# Editing a minibinder against a bacterial PIN domain

The target is a bacterial PIN domain-containing protein: MPRSVLLDTSFFLRFLNDENPLYANADGYFRHFLREEMTMFISTISIAEYCVGGDISELPLKNLQILPFNVSHARRTGEFARLVFRHRNKLDLVNRMIIPNDTKLFAQADIETNVFYYLSSDAESQKVYGLLRTLNAGPKFDFLNLNVPPSEAFGLLDLR

The starting design is an 80-residue minibinder: SEERREAMEELLEETGNETLSVIYAELMEALDESDDDNDEELKEDLKAFFRSILEDQKATGGITEEEVEEIWSAFVAALQ

This is the structural model for those sequences.
Amino acid sequence: MPRSVLLDTSFFLRFLNDENPLYANADGYFRHFLREEMTMFISTISIAEYCVGGDISELPLKNLQILPFNVSHARRTGEFARLVFRHRNKLDLVNRMIIPNDTKLFAQADIETNVFYYLSSDAESQKVYGLLRTLNAGPKFDFLNLNVPPSEAFGLLDLR
Amino acid sequence: SEERREAMEELLEETGNETLSVIYAELMEALDESDDDNDEELKEDLKAFFRSILEDQKATGGITEEEVEEIWSAFVAALQ
Repeated sequence: MPRSVLLDTSFFLRFLNDENPLYANADGYFRHFLREEMTMFISTISIAEYCVGGDISELPLKNLQILPFNVSHARRTGEFARLVFRHRNKLDLVNRMIIPNDTKLFAQADIETNVFYYLSSDAESQKVYGLLRTLNAGPKFDFLNLNVPPSEAFGLLDLR
Repeated sequence: SEERREAMEELLEETGNETLSVIYAELMEALDESDDDNDEELKEDLKAFFRSILEDQKATGGITEEEVEEIWSAFVAALQ
């Protein structure tokens, strides 16, 4: 089965705007995933978020697999959320509203087979991910920070 | 508020949305595991989280617009 990545809304906001400071990184990641024949997922949650201000026809859906949010994802979301809320004093979050958004997508990426990566530009999301990993709660995937160029993420440093 | 939790559970069963039911159960467990029975910051966080799930379910057709406010009110009551 091919390796997979879940791309969140923040990726698409950068990838679809060539004047965005992170566009070059987003484009580089997208091209890398295509070259490696990786499956690129987009959650129905992320589609809904994008469509608040954008048009679904702008999304490169021909290159993406749509990932509906189901009951197994919901159960895992609740498990992650419970742990994050229980240990929230250990997080130095600027905006606590990211907890609902991230735990849903983390749960989807964790439940789905062969998702190796979650790609996001949100440093606060990375703090939530780090907490869960410290607690040995999963998730199984690696967090890729979109602020890091793909050549750095996958070049000589991509050894484990 | 056992009565309000029972009312919430009955509403979720009537609505038939399993996603909301499993999320509600985990959030109430988080509340029950809290070291502080009057942790208002936790309750506000749980409300924001549950509201986000409700809006997602409305957007994807899992519940109706009318159900959002009814379920929301019951959830807020269950936390008190």

The binder's helix 2 runs from a patch formed by target Phe69, Val71 and Ala74 to the positively charged Arg82 and Arg86. Its helix 3 covers a hydrophobic surface of target Ala81, Phe85, Ile99 and Pro100, bordered by Arg88, Arg96 and Lys104.

Each mutant is compared with the parent sequence, meaning the best design so far. All structures and effects on binding are computed, so treat them as informed guesses rather than measurements.

## 1. L27D/E33A

With L27D/E33A, the binder's predicted hold on the target is far looser. In the parent sequence, helix 2 brushes target Phe85 with Leu27 and forms salt bridges to target Arg82 and Arg86 with Glu33. The mutant cannot be placed reliably, but losing those bridges while putting a charge near an aromatic ring is plausibly costly.

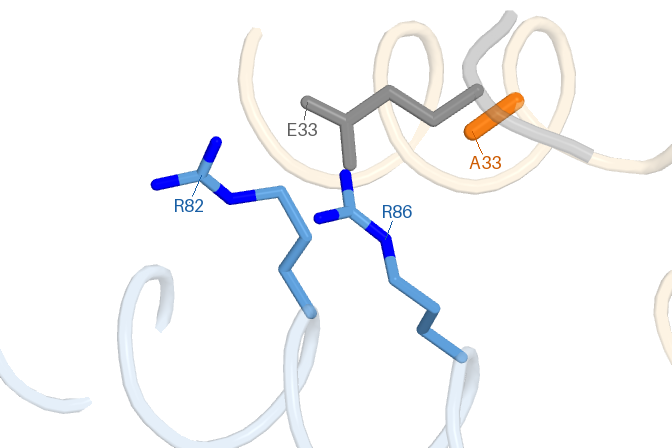
E33A beside target Arg82 and Arg86, with the old side chain gray, the new one orange and target residues blue. Dashes in these pictures mark polar contacts in a single prediction; only those that persist from model to model count as bonds in the text.

## 2. E26G/A48V

The E26G/A48V mutant is expected to associate less readily than the parent sequence. Binder Glu26 had rested against target Gly78 and Glu79 and paired with Arg82, while binder Ala48 touched target Met97. No trustworthy arrangement emerges for the mutant. Glycine cannot make the salt bridge and may also destabilize helix 2.

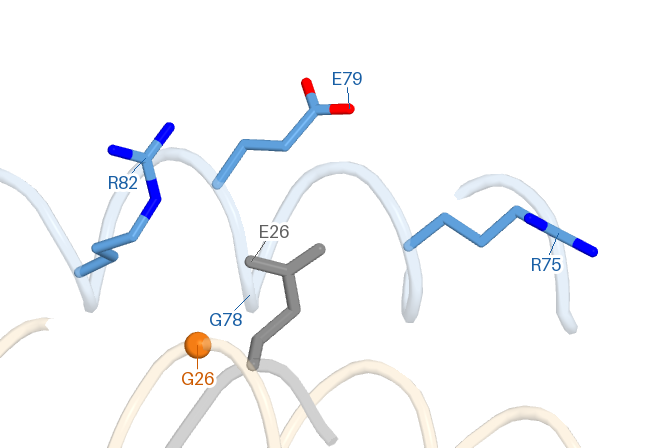
E26G with target Arg75, Gly78, Glu79 and Arg82.

## 3. T19E/S34A

T19E/S34A behaves as a greatly improved binder in the prediction. On helix 2, Thr19 touched target Phe69 and Ala74. The longer glutamate also reaches Asn70 and Val71, and hydrogen bonds to the Val71 backbone. Binder loop position 34 makes no lasting contact before or after, so Glu19 is the likelier contributor, though it is not tested alone. Both edits carry forward.

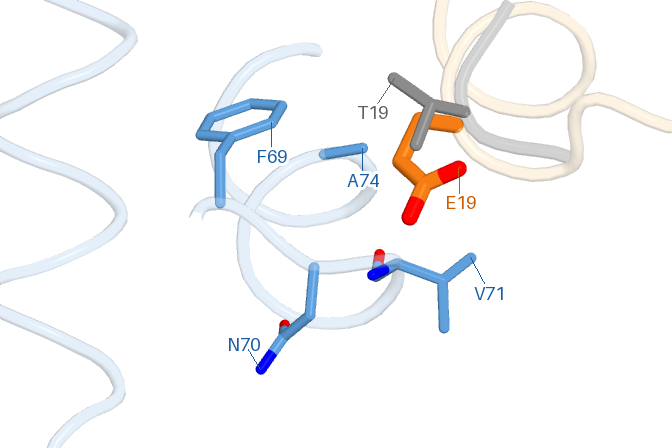
T19E with target Phe69, Asn70, Val71 and Ala74.

## 4. I23V/A48V

The prediction marks I23V/A48V as probably a worse binder. Binder position 23 still meets target Ala74, and position 48 still meets target Met97, but binder Glu41 loses its salt bridge to target Arg96. These contacts explain little, though valine's modest preference for helices may matter.

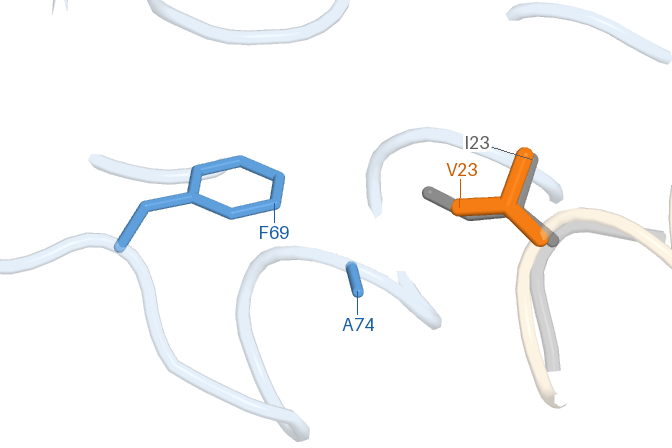
I23V with target Phe69 and Ala74.

## 5. E18V/E19Y

Making E18V/E19Y greatly loosens the modelled hold. Binder Glu18 had leaned on target Val71, and Glu19 had bonded to that residue's backbone. The new contacts are too uncertain to read, but a bulky tyrosine may be a poor substitute for a carboxylate, which readily accepts backbone hydrogen bonds.

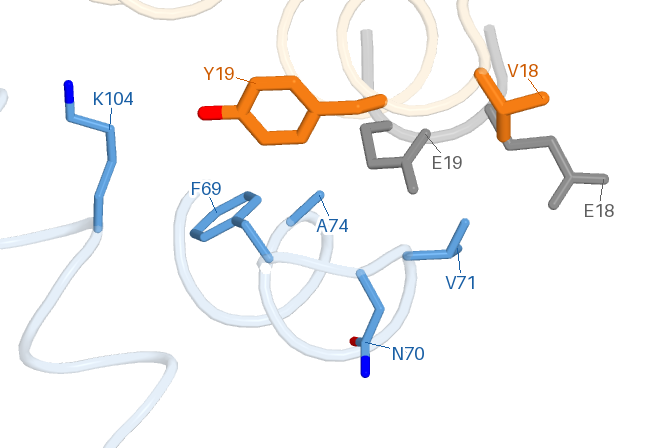
E18V/E19Y with target Phe69, Asn70, Val71, Ala74 and Lys104.

## 6. F49Y/I53L

F49Y/I53L is predicted to associate more readily than the parent sequence. On helix 3, Tyr49 keeps phenylalanine's contacts with target Ala81, Phe85, Ile99 and Pro100, adding Ile98 and a hydrogen bond to Thr103. Binder position 53 shifts from target Lys104 to Pro100.

Better packing may outweigh the hydrogen bonds lost at binder Glu19 and Ser52, although neither edit can take sole credit. Both join the parent sequence.

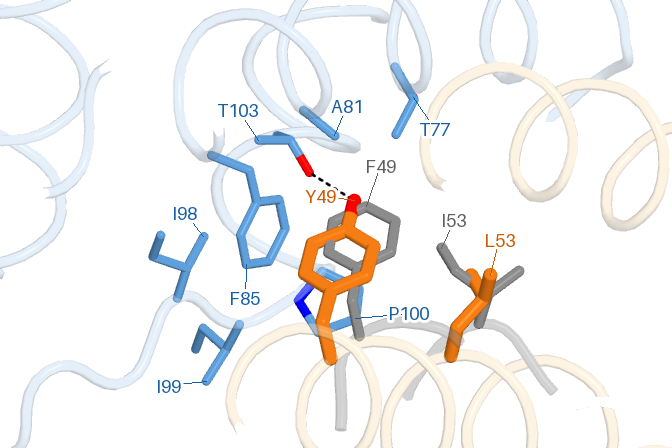
F49Y/I53L with target residues including Phe85, Ile98, Pro100 and Thr103.

## 7. L20A/L42F

As modelled, L20A/L42F is an improved binder. Binder position 20 has no persistent target contact in either form. On helix 3, Phe42 lies against target Phe85 and Arg88 just as leucine did, and a flat ring may better suit those aromatic and cationic neighbours. Binder Ser52 also regains its hydrogen bond to target Lys104. Both edits are kept, their separate effects unknown.

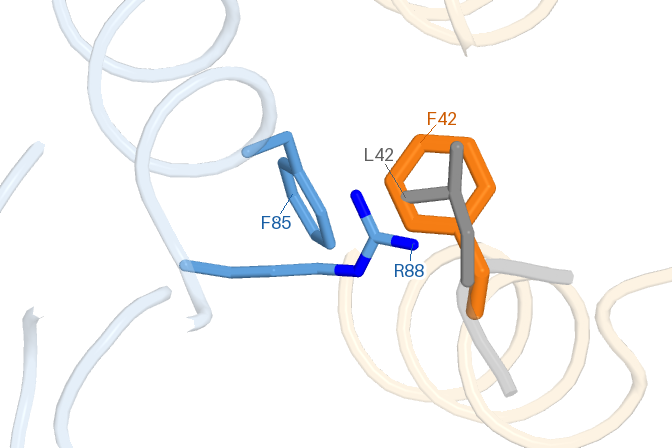
L42F with target Phe85 and Arg88.

## 8. L46V/L53E

L46V/L53E is probably a much worse binder, according to the prediction. Binder Val46 still touches target Phe85. Leu53 only grazed target Phe69 and Lys104, whereas Glu53 forms a salt bridge with that lysine. However, binder Asp45 loses its bridge to target Arg96, and binder Ile23 and Tyr49 lose some packing. The new charge pair may not repay those losses and the cost of shedding water.

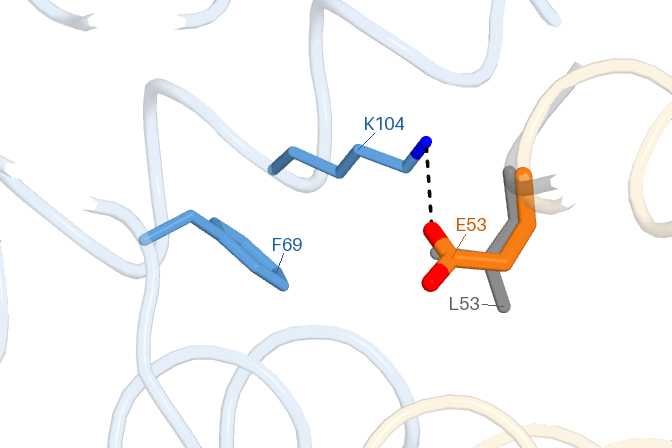
L53E with target Phe69 and Lys104.

## 9. E19A/E33R

After E19A/E33R, the computed hold is far looser. In the parent sequence, Glu19 again bonds to the target's Val71 backbone, and Glu33 pairs with target Arg82 and Arg86. The mutant has no dependable placement. Alanine's side chain cannot make that bond and arginine should repel arginines, so both ends of the helix 2 interface may suffer.

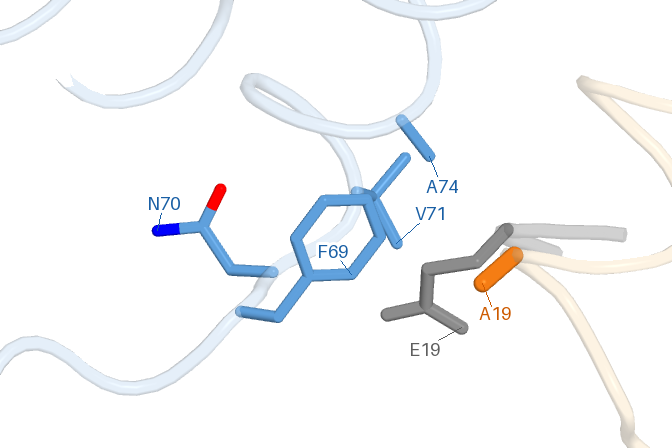
E19A with target Phe69, Asn70, Val71 and Ala74.

## 10. D45Y/Y49L

D45Y/Y49L is expected to associate much less readily. Binder Asp45 had touched target Phe85 and paired with Arg96, while binder Tyr49 filled the hydrophobic patch and bonded to target Thr103. Where the replacements sit is unclear, but helix 3 gives up a charge partner and its central ring, and either loss could hurt.

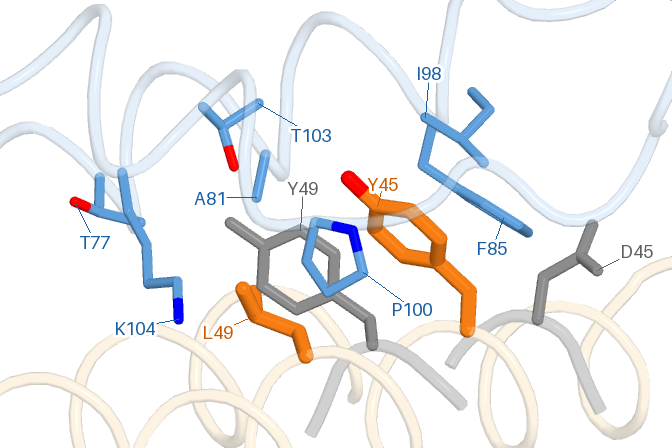
D45Y/Y49L with target residues including Ala81, Phe85, Pro100 and Thr103.

## 11. E18I/D45Y

E18I/D45Y behaves as a severely compromised binder in the prediction. Binder Glu18 by now only skims target Val71, so suspicion falls on replacing Asp45, the partner of target Arg96. Both mutants carrying D45Y fare badly and lack a reliable complex, although neither isolates that edit.

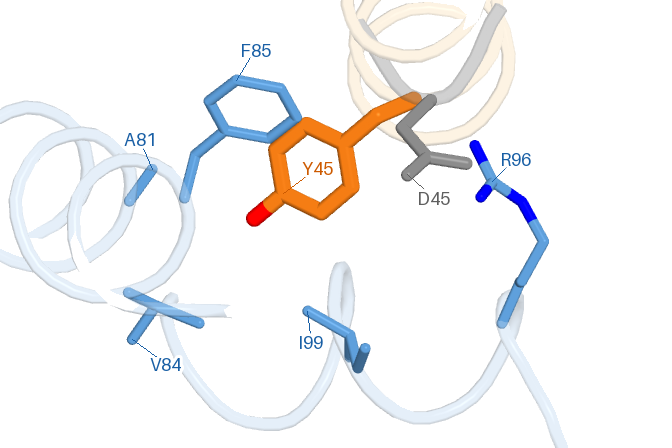
D45Y with target Ala81, Val84, Phe85, Arg96 and Ile99.

## 12. F42W/Y49M

The computed verdict on F42W/Y49M is probably a worse binder. Binder Trp42 retains target Phe85 and Arg88 and adds Arg86. Binder Met49 keeps target Phe85 and Pro100 and reaches Lys104, but loses Ala81, Ile99 and Thr103, hydrogen bond included. A flexible chain may fill this patch less well than a ring.

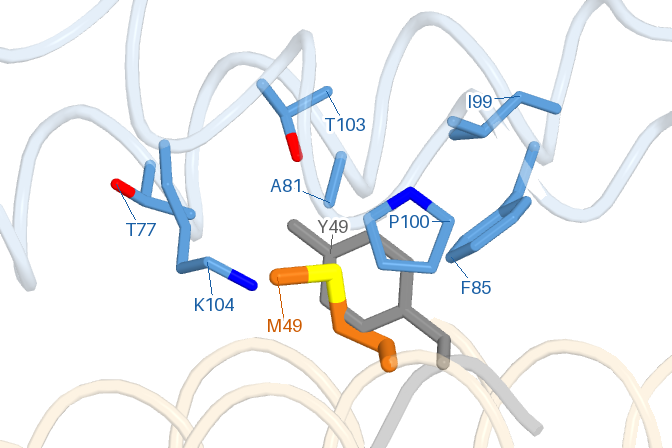
Y49M with target residues including Phe85, Pro100, Thr103 and Lys104.

## 13. E29K/A30M

E29K/A30M leaves the predicted grip much looser. On helix 2, Glu29 had formed a salt bridge with target Arg82, which the like-charged lysine hardly contacts. Binder Ala30 touched only that arginine, while methionine extends to target Ala81 and Phe85. Binder Leu27 and Leu46 both lose their packing there, suggesting that Met30 crowds them off Phe85.

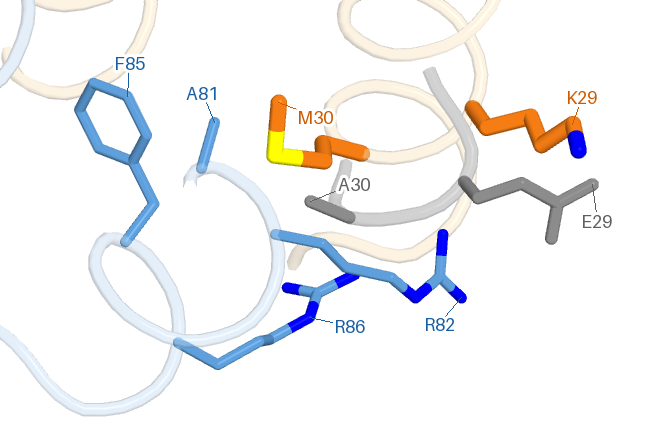
E29K/A30M with target Ala81, Arg82, Phe85 and Arg86.

## 14. E29V/Y49W

E29V/Y49W is modelled as associating far less readily than the parent sequence. Binder Val29 touches target Arg82 but cannot form glutamate's salt bridge. Binder Trp49 keeps most of tyrosine's contacts, including the hydrogen bond to target Thr103, and adds Thr77. The missing charge is the more visible explanation, though the larger ring could also contribute.

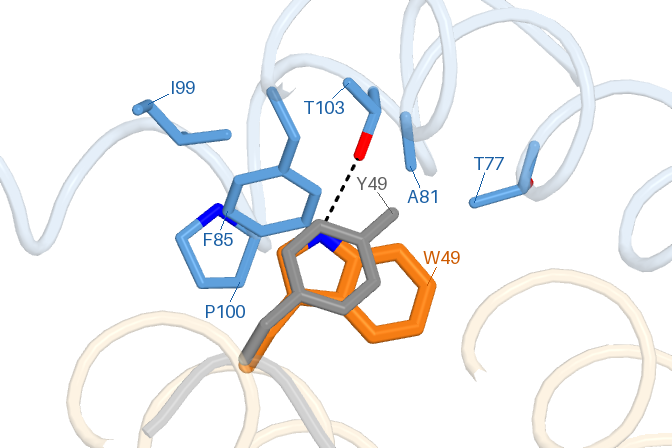
Y49W with target Thr77, Ala81, Phe85, Ile99, Pro100 and Thr103.

## 15. E33Q/D56E

In the prediction, E33Q/D56E acts as a badly compromised binder. Binder Gln33 trades salt bridges with target Arg82 and Arg86 for a hydrogen bond to Arg86. On helix 3, Glu56 still touches target Ile45 but loses aspartate's bridge to Lys104. Binder Glu29 also stops pairing with target Arg82. Even conservative edits can apparently unravel a charge network.

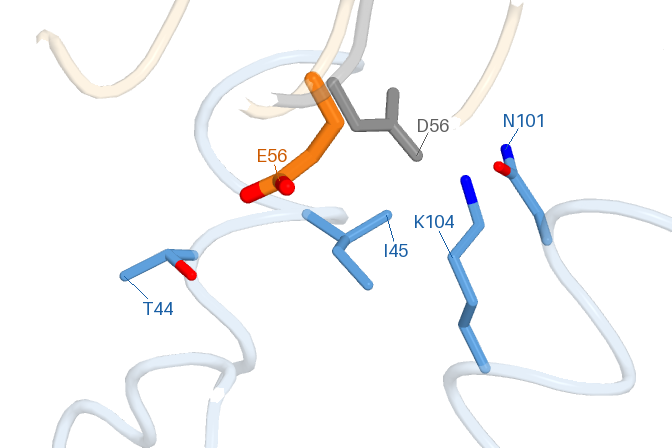
D56E with target Thr44, Ile45, Asn101 and Lys104.

## 16. E26D/Y49F

E26D/Y49F is probably neutral for predicted binding. Binder Asp26 preserves the contact with target Gly78 and the bridge to Arg82. Binder Phe49 loses the hydrogen bond to target Thr103 but keeps the ring's packing and adds Thr77. Unless the edits offset each other, the ring seems to matter more than its hydroxyl. The parent sequence stays unchanged.

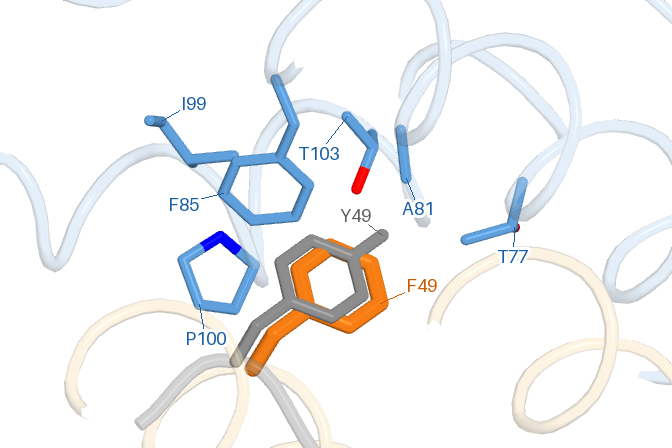
Y49F with target Thr77, Ala81, Phe85, Ile99, Pro100 and Thr103.

## 17. E19L/I23M

With E19L/I23M, the expected hold is far looser. Binder Glu19 had bonded to the target's Val71 backbone, and Ile23 had nestled against target Ala74 and Thr77. The mutant's position is unresolved, but leucine's side chain cannot hydrogen bond, and every mutant that replaces Glu19 fares similarly.

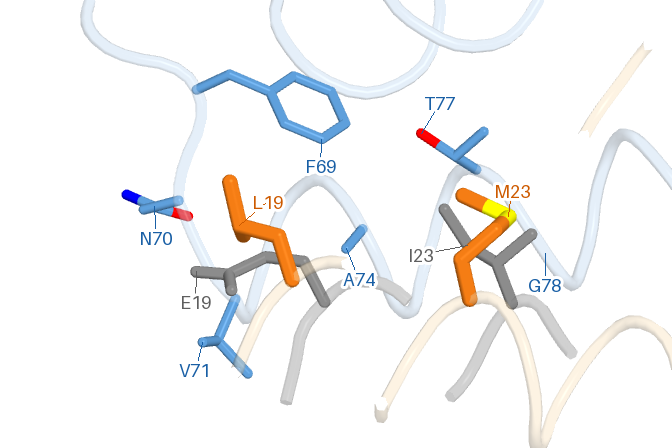
E19L/I23M with target Phe69, Asn70, Val71, Ala74, Thr77 and Gly78.

## The resulting design

The best design is mutant 7, which carries T19E/L20A/S34A/L42F/F49Y/I53L. Its interface is modelled with confidence, and it is predicted to bind far better than the starting design.

Its sequence is: SEERREAMEELLEETGNEEASVIYAELMEALDEADDDNDEEFKEDLKAYFRSLLEDQKATGGITEEEVEEIWSAFVAALQ

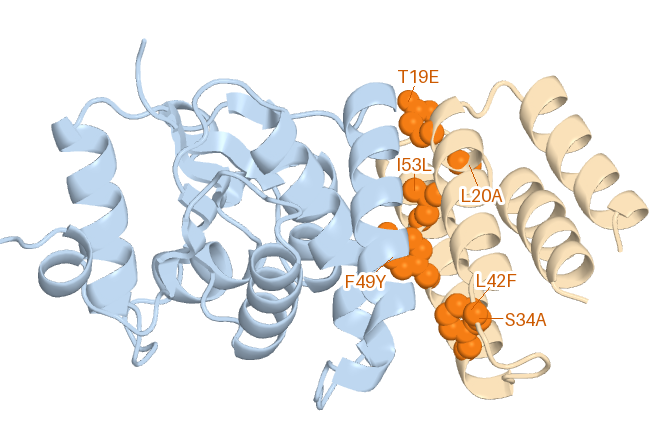
The whole final complex, with the target pale blue, the binder pale orange and side chains that differ from the start as orange spheres.

## What this target wants

Because the edits come in pairs, preferences at single positions are inferences. On the binder's helix 2, the predictions favor glutamate at 19, reaching the backbone of target Val71, and isoleucine at 23 against target Ala74 and Thr77. They also favor acids at 26, 29 and 33, facing target Arg82 and Arg86, with either aspartate or glutamate apparently serving at 26.

On helix 3, they favor phenylalanine at 42 beside target Phe85 and Arg88, and tyrosine or phenylalanine at 49 on the hydrophobic patch. Aspartates at binder positions 45 and 56 pair with target Arg96 and Lys104.

The predictions argue against neutralizing or reversing these acids, adding charge at binder positions 27 or 53, putting bulk at 30, or replacing the ring at 49 with a nonaromatic chain. Overall, they favor aromatic packing around target Phe85, ringed by acids that reach the target's positive charges.